Mutating a minibinder against a Chloroflexota thioesterase

An exposed β-strand poses two chemical problems for a binder. Its backbone needs hydrogen-bond partners in the right register, while the side chains around it need neighbors of suitable size and charge. The target here, a thioesterase from an unclassified Chloroflexota bacterium, presents such a strand beside a partly nonpolar helix and an arginine-bearing loop.

Target sequence: MSNPEKTGDMLEQALLLPLTHRQSIPAEYMDLNGHMNVMYYTHVGNMALRSFFDSLGLHEKLFVPGRRGMFALRQVISYVSELREGEEIEVHTGLIGYDRKRVHFMHYIISLTHQRVAAYDERLAMYIDMGVRRSTEFEPEIVAQLEPLRQEHAATGWQPPLSGAIQLRKV

Starting binder, 66 residues: DDRIVKVVEVRFGDVIVYLVLRKDPDDGTYRFEIRYDYPDDFDDGSENVFEFVLKLLQFLFQELLQ

Co-folded model of the target and the binder:
């Protein structure tokens, strides 16, 4: 059962990544058709950011005086299935890569109710010095946390469905 | 090749936002690609662009996808 899939299915791989958010889908998220409006997939992914950034060691940088920021540069959301009011969902997040100023990661929005991936959300974010309002490099203690986490997620066998639209570095 | 359904370029202050809606030719799923082009020095309130983009996505979906 479990061995012939060399890559595994997407749900199985996503569930091996850290849980970063959980909620029931409220009525307020519905569009006129009774399905979750597209904006709330992005919103749900945004709600997972606190937990994910904390796992990178960024809490003390983002939410205290002398504050840093994380600004979105790129996002690619792939919508796999609809979500409806009352569904139980989780977000699981994997670190794909990073450089001196940026992190590349993926959220999976999973329906527990239907046991499937509803969407996957590839993102690139940039580290900001809010005092001077420009990009800045991660501090050494943050960098020290990034590589072990990337290795941990890669060691699950996770094969992120990269869009090809997001690159970390070019020379 | 991917099928582009809609392209939007819009300015929010000094930030330029590009939004592309695509339909995957193999499995028919929809995909939004969003790019943010910031100036070298950000204006005050540039981070408000993220809330603006949420509203833009809401508007486009009501018109494009039903």
């Amino acid at each position: 059962m479990s061995n012939p899939e060399k890559t595994g299915d997407m749900l199985e791989q996503a569930l091996l990544l850290p849980l970063t958010h959980r909620q029931s889908i409220p009525a307020e998220y519905m569009d006129l058709n009774g399905h979750m409006n597209v904006m709330y997939y992005t919103h749900v992914g945004n709600m997972a950011l606190r937990s994910f950034f904390d796992s990178l060691g960024l809490h003390e940088k983002l939410f205290v005086p002398g504050r840093r920021g994380m600004f979105a540069l790129r996002q690619v959301i792939s919508y796999v299935s609809e979500l409806r009011e009352g569904e139980e969902i989780e977000v699981h997040t994997g670190l794909i890569g990073y450089d001196r100023k940026r992190v590349h990661f993926m959220h999976y929005i999973i329906s527990l109710t239907h046991q499937r991936v509803a969407a996957y959300d590839e993102r690139l974010a940039m580290y900001i010095d809010m005092g001077v309002r420009r990009s800045t490099e991660f501090e050494p203690e943050i960098v020290a946390q990034l590589e072990p986490l990337r290795q941990e997620h890669a060691a699950t066998g996770w094969q992120p469905p990269l869009s090809g639209a997001i690159q970390l570095r070019k020379v | 090749d991917d099928r582009i359904v809609k392209v939007v370029e819009v300015r929010f202050g000094d930030v330029i936002v590009y939004l592309v809606l695509r339909k995957d030719p193999d499995d028919g799923t929809y995909r939004f690609e969003i790019r943010y082009d910031y100036p070298d020095d950000f204006d005050d309130g540039s981070e408000n662009v993220f809330e603006f983009v949420l509203k833009l996505l809401q508007f486009l979906f009501q018109e494009l996808l039903q």

All structures and effects described here are predictions from a model, and none has been checked by experiment.

In the starting complex, the binder's third strand pairs with the target's strand through backbone hydrogen bonds from Y30, F32, I34 and Y36 to target Y79, I77, Q75 and L73, respectively. The binder loop that follows reaches target R133 and R134, and the binder's helix lies across target F71, V38, M39 and T42. Mutation names always refer to the binder. Each mutant is made from the running best and compared with it, beginning with the starting design.

L54F is predicted to destabilize the complex severely. In the binder's helix, L54 rests against target M39 and T42, but with phenylalanine there the model cannot place the binder reliably. Both side chains are hydrophobic, so shape is the likely problem: a rigid ring may not fit where a leucine sits between two helices. The mutation is dropped.

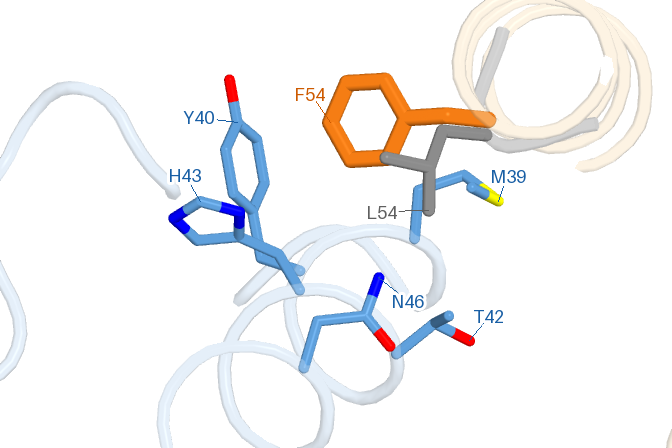
L54F beside target M39, T42 and H43, with the old side chain in gray, the new one in orange and target residues in blue. Only one of the repeated predictions is pictured each time, with dashes for its possible hydrogen bonds; a bond that most other predictions lack is treated as absent in the text.

The pair Y30F and R35E, both in the pairing strand, is predicted to be neutral. F30 keeps the backbone hydrogen bond to target Y79 and adds side-chain contact with it. E35 replaces a close approach of like charges with a salt bridge to target R74, while binder L57 loses touch with target M39. An attractive new charge pair thus brings no net gain here, and the starting design stays.

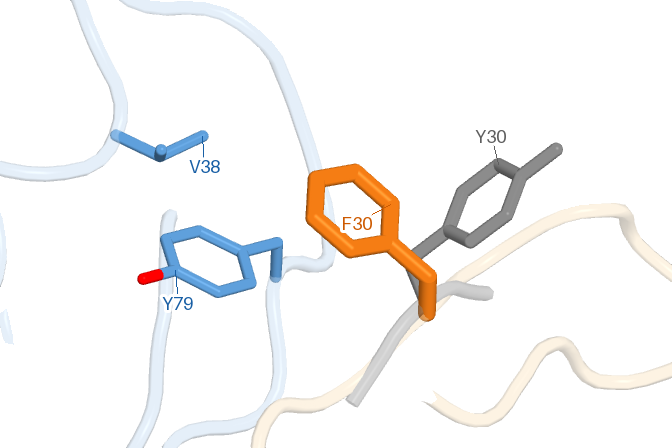
Y30F with target V38 and Y79.

R31Y is strongly disfavored by the calculation. Binder R31 lies against target V76 on the paired strands, and the tyrosine mutant yields no trustworthy binding mode. The position may need arginine's flexibility or charge, but without a dependable structure the cause stays open. Arginine is retained.

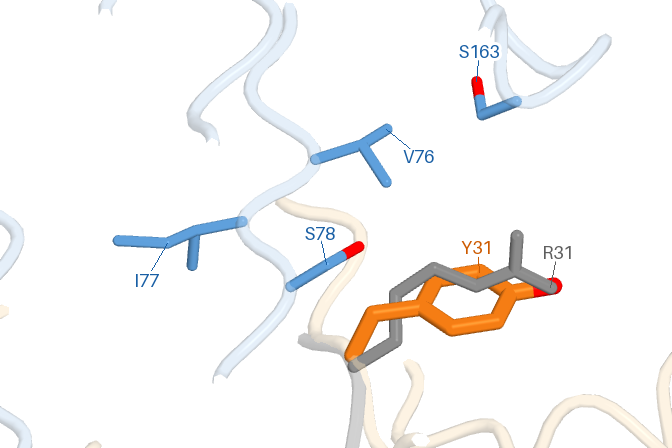
R31Y near target V76, I77 and S78.

T29L is expected to enhance affinity. Near the start of the pairing strand, T29 only grazes target Y79 and V80, whereas leucine reaches far enough to settle against target V80 and Y120. Binder R31 also gives up its contact with target V76 and forms a hydrogen bond to Y120. The gain plausibly comes from covering more nonpolar surface, perhaps helped by that new bond. This mutant becomes the running best.

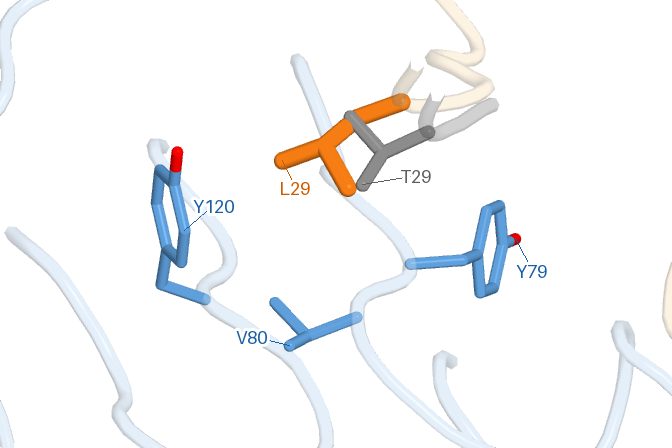
T29L with target Y79, V80 and Y120.

Together, D41N and L57M are predicted to stabilize the complex. In the binder's loop, D41 forms a salt bridge with target R134; N41 instead hydrogen-bonds to the backbone of target V132 and makes a backbone-to-backbone bond with R133. Unlike a carboxylate, asparagine's amide can donate hydrogen bonds, which may suit this stretch of exposed backbone. In the helix, the flexible M57 meets target T42, where L57 meets M39. Binder E33 also gains a salt bridge with target R74. The credit cannot be divided between the mutations, and both join T29L in the running best.

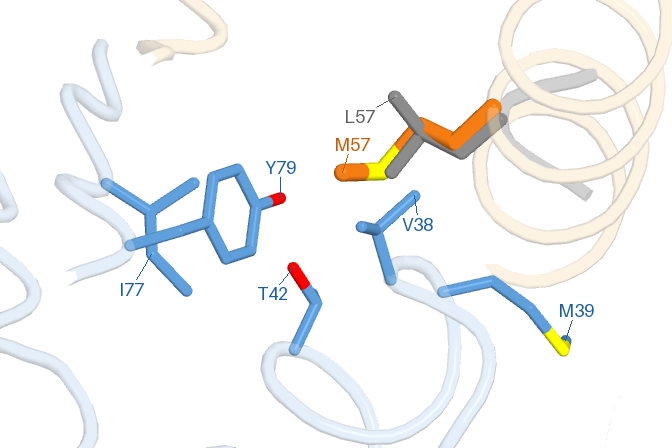
L57M among target V38, M39, T42, I77 and Y79.

L65M leaves the predicted affinity about the same. At the end of the binder's helix, L65 just brushes target D31 and N33, and methionine makes no lasting contact. Binder L29 picks up contact with target Y120, to no evident benefit. Position 65 seems too peripheral for this exchange to matter, and leucine stays.

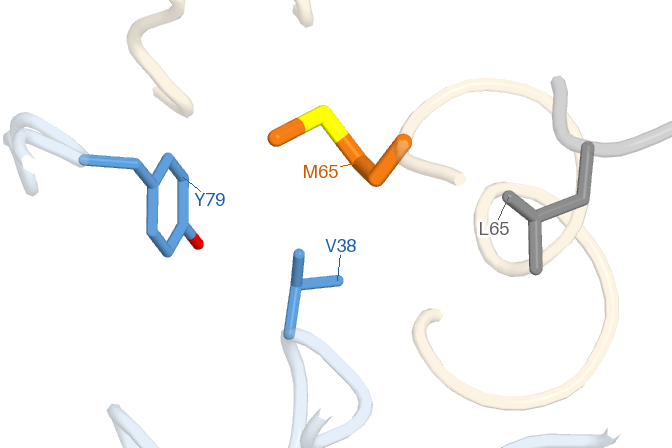
L65M near target V38 and Y79, with the old binder superimposed on the new pose.

Y30F, this time alone, is predicted to be neutral. Either residue makes the same backbone hydrogen bond with target Y79. Strand pairing uses main-chain atoms, which probably explains why the tyrosine hydroxyl is dispensable. The running best is unchanged.

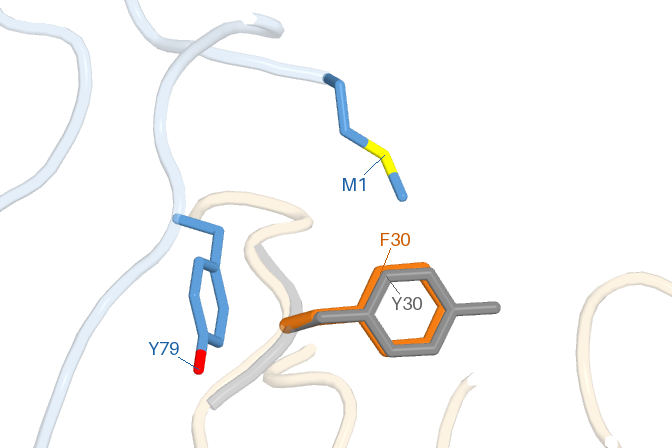
Y30F with target M1 and Y79.

The double mutant D44V and S46Q is inferior by the score. Valine removes the salt bridge from binder position 44 to target R133, leaving a backbone hydrogen bond. At the start of the helix, S46 hardly reaches R133, while the longer Q46 contacts target F71 and hydrogen-bonds to the backbone of A72. Meanwhile, binder N41 loses its bond to target V132, F42 its backbone pairing with R133, and E47 its contact with F71. The new interactions appear to come at the expense of established ones, and neither mutation is kept.

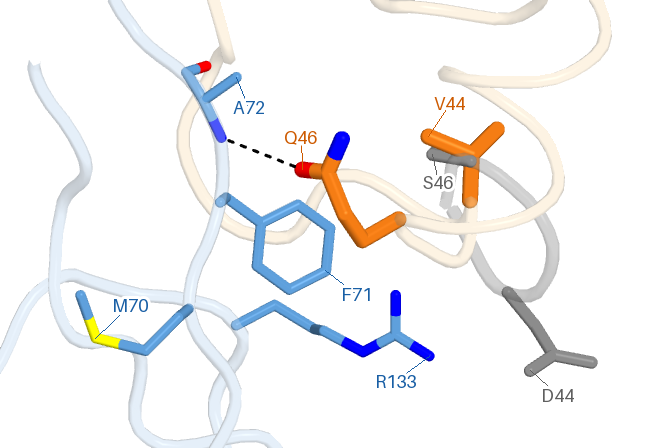
S46Q and D44V near target F71, A72 and R133, with the old binder superimposed on the new pose.

P25E has no appreciable predicted effect. Neither proline nor glutamate in this binder loop makes persistent contact with the target, so the added charge has no apparent partner. Proline remains.

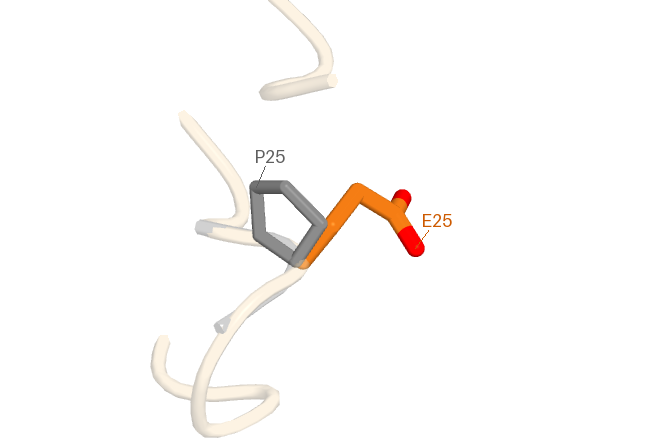
P25E, with no target residue close enough to be drawn.

D27T combined with F42D is expected to reduce affinity sharply. Binder D27, in a loop, makes only glancing contact with target M1 and Y120, and threonine loses even that. Binder F42 nestles against target F71, I128 and R133 and hydrogen-bonds to R133 through its backbone; aspartate sustains none of this. The bonds from binder R31, E33 and N41 to target Y120, R74 and V132, respectively, also disappear, and binder R35 approaches the like-charged R74. A new contact between binder S46 and target F71 does not compensate. Loss of the aromatic ring is the obvious suspect, though this pair cannot separate the two effects. Both mutations are discarded.

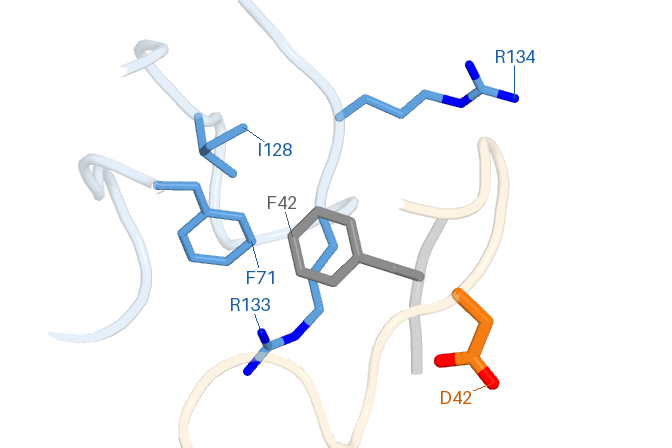
F42D with target F71, I128, R133 and R134.

D27Y with E47R is predicted to be highly deleterious. Y27 finds a contact with target N3. In the binder's helix, R47 still lies against target F71 but cannot keep glutamate's salt bridge to R133. Along the strand, binder R31 leaves target S78 and Y120 for V76, E33 loses its salt bridge to target R74, and R35 moves close to that same positive charge. Either the charge reversal or the bulky replacement of D27 could drive this disturbance, and the running best stands.

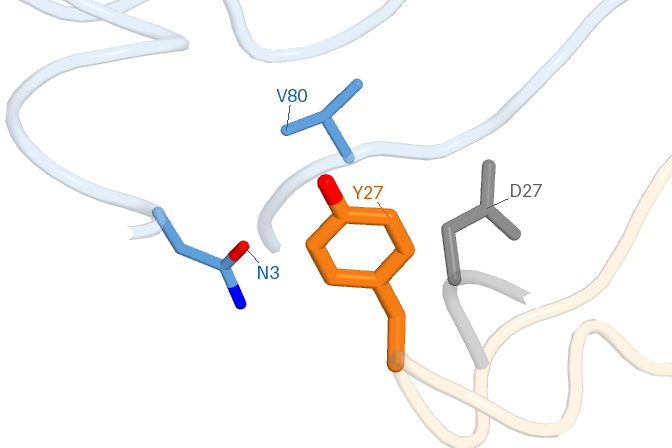
D27Y near target N3 and V80, with the old binder superimposed on the new pose.

On its own, D44V is predicted to be neutral. The salt bridge to target R133 gives way to a faint contact. Binder F42 gains contact with target R134, while N41 loses its backbone bond to R133 and M57 parts from target T42. The salt bridge therefore looks expendable, and the earlier penalty for D44V with S46Q probably arises from S46Q or from the combination. D44 is retained.

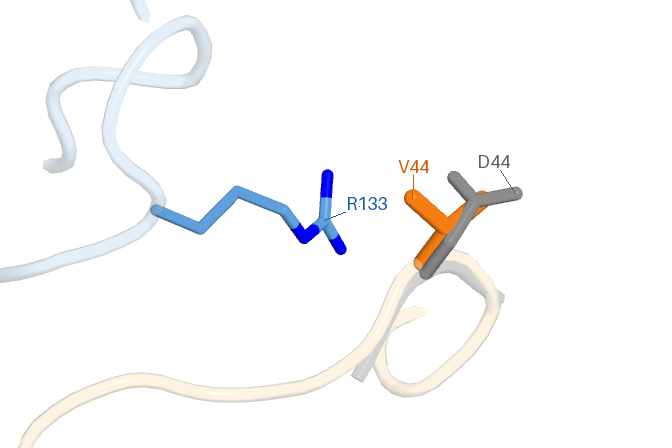
D44V beside target R133.

E47K is neither favored nor disfavored by the calculation. Lysine loses the salt bridge to target R133 but keeps the contact with F71, presumably through its aliphatic stem. A positive charge is thus tolerated here, so charge reversal alone is unlikely to explain the result for D27Y with E47R. Suspicion shifts to D27Y, or to arginine's larger head group. The mutation is not adopted.

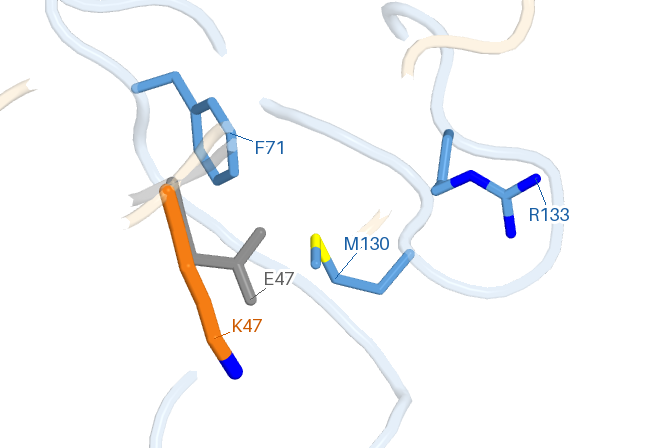
E47K with target F71, M130 and R133.

R35A and Q58K together are expected to leave affinity essentially unchanged. Alanine on the binder's strand still touches target R74, and lysine in the helix lies against target N37 and M39, as glutamine does. Binder Y36 gains a backbone hydrogen bond to R74, while E33 loses its salt bridge to it. Unless their effects cancel, neither position is demanding about its side chain. The running best carries on without them.

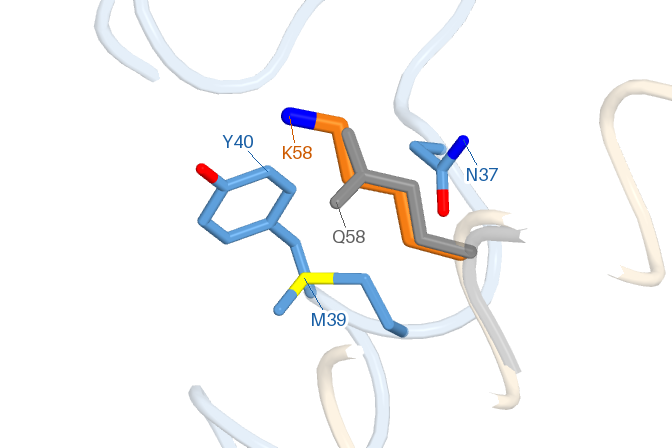
Q58K with target N37, M39 and Y40.

For Y38F with F42Y, both in the binder's loop, the predicted effect is neutral. F38 keeps its contact with target F71 but loses those with A72 and L73, including the hydrogen bond to the A72 backbone. Y42 preserves the packing against target F71, I128 and R133 and the backbone pairing with R133, though another bond to R133 goes. Elsewhere, binder L29 and D44 gain contact with target Y120 and R133, respectively, and M57 leaves target T42. Keeping both rings may matter more than where the hydroxyl sits. Neither mutation is carried forward.

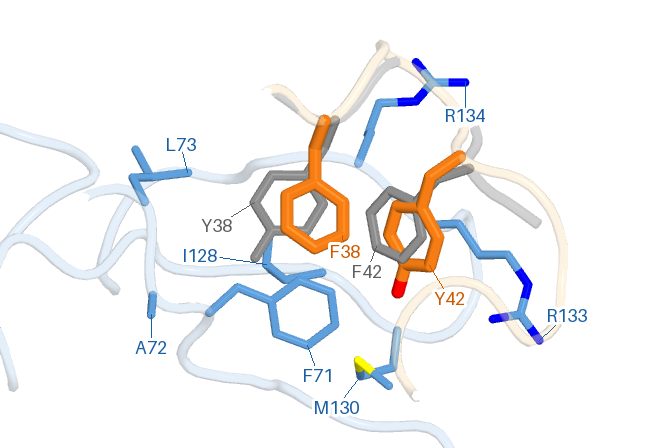
F42Y and Y38F around target F71, A72, I128 and R133.

D43A makes little difference to the predicted stability of the complex. Binder position 43 hydrogen-bonds to target R133 through its backbone, which alanine can do just as well, so the carboxylate seems unnecessary. Binder F42 gains contact with target R134, and N41 loses its backbone bond to R133. Aspartate stays in place.

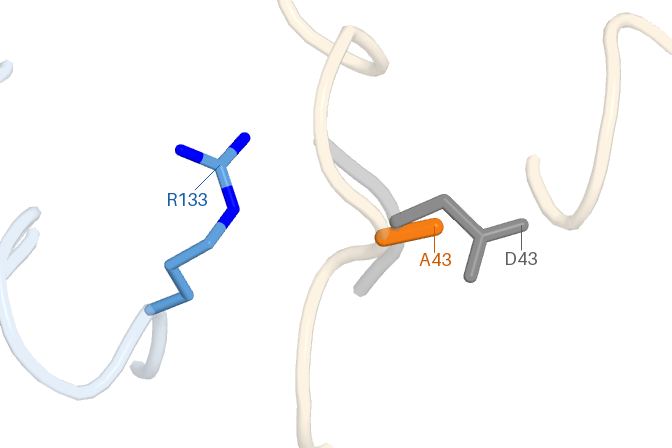
D43A beside target R133.

F42D as a single mutation is predicted to destabilize the complex. The ring's contacts with target F71 and I128 vanish, and aspartate only skims R133 despite its complementary charge. Binder N41 loses its bonds to target V132 and R133, E33 loses its salt bridge to target R74, and R35 draws near that arginine. Since the mutant carrying tyrosine holds up, the inference is that an aromatic ring anchors this loop. The penalty is smaller than with D27T included, hinting that D27 also matters, although its sparse contacts do not explain why. F42 is retained.

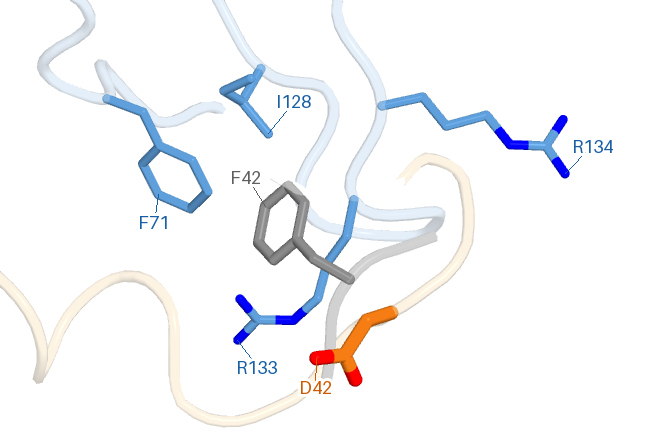
F42D among target F71, I128, R133 and R134.

The best design overall carries T29L, D41N and L57M. It is far superior to the starting design by the score, and its interface is predicted with confidence.

Final binder: DDRIVKVVEVRFGDVIVYLVLRKDPDDGLYRFEIRYDYPDNFDDGSENVFEFVLKLMQFLFQELLQ

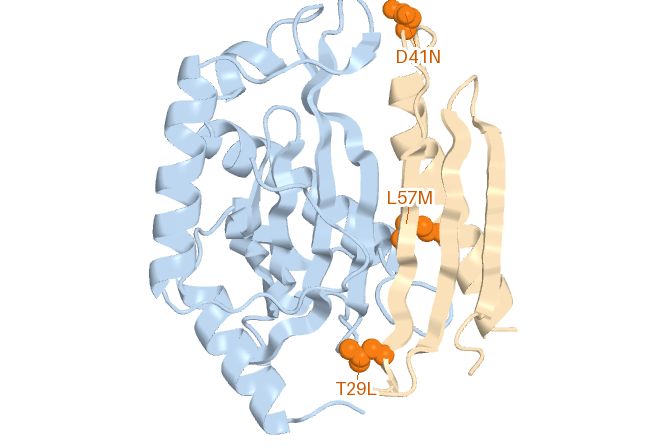
The whole final complex, with the target in pale blue, the binder in pale orange and the side chains that differ from the start as orange spheres.

For this target, the predictions favor a binder strand that pairs with target L73 through Y79, using the backbones of binder positions 30, 32, 34 and 36. Along that strand they favor leucine at 29, against target V80, and arginine at 31, which hydrogen-bonds to target S78 and Y120. In the loop they favor an aromatic ring at 42 against target F71, I128 and R133, and the best design also has one at 38. Leucine suits position 54, against target M39 and T42, flanked by phenylalanines at 50 and 61 whose roles are untested. Asparagine at 41 and methionine at 57 are favored as a pair.

The calculations argue against phenylalanine at 54, tyrosine at 31 and aspartate at 42, and they suggest caution about replacing D27 or lengthening S46, which are changed only in pairs. Salt bridges from binder positions 35, 44 and 47 appear optional. Despite the target's arginines, the predictions favor well-fitted nonpolar side chains and intact backbone hydrogen bonding over additional charge pairs.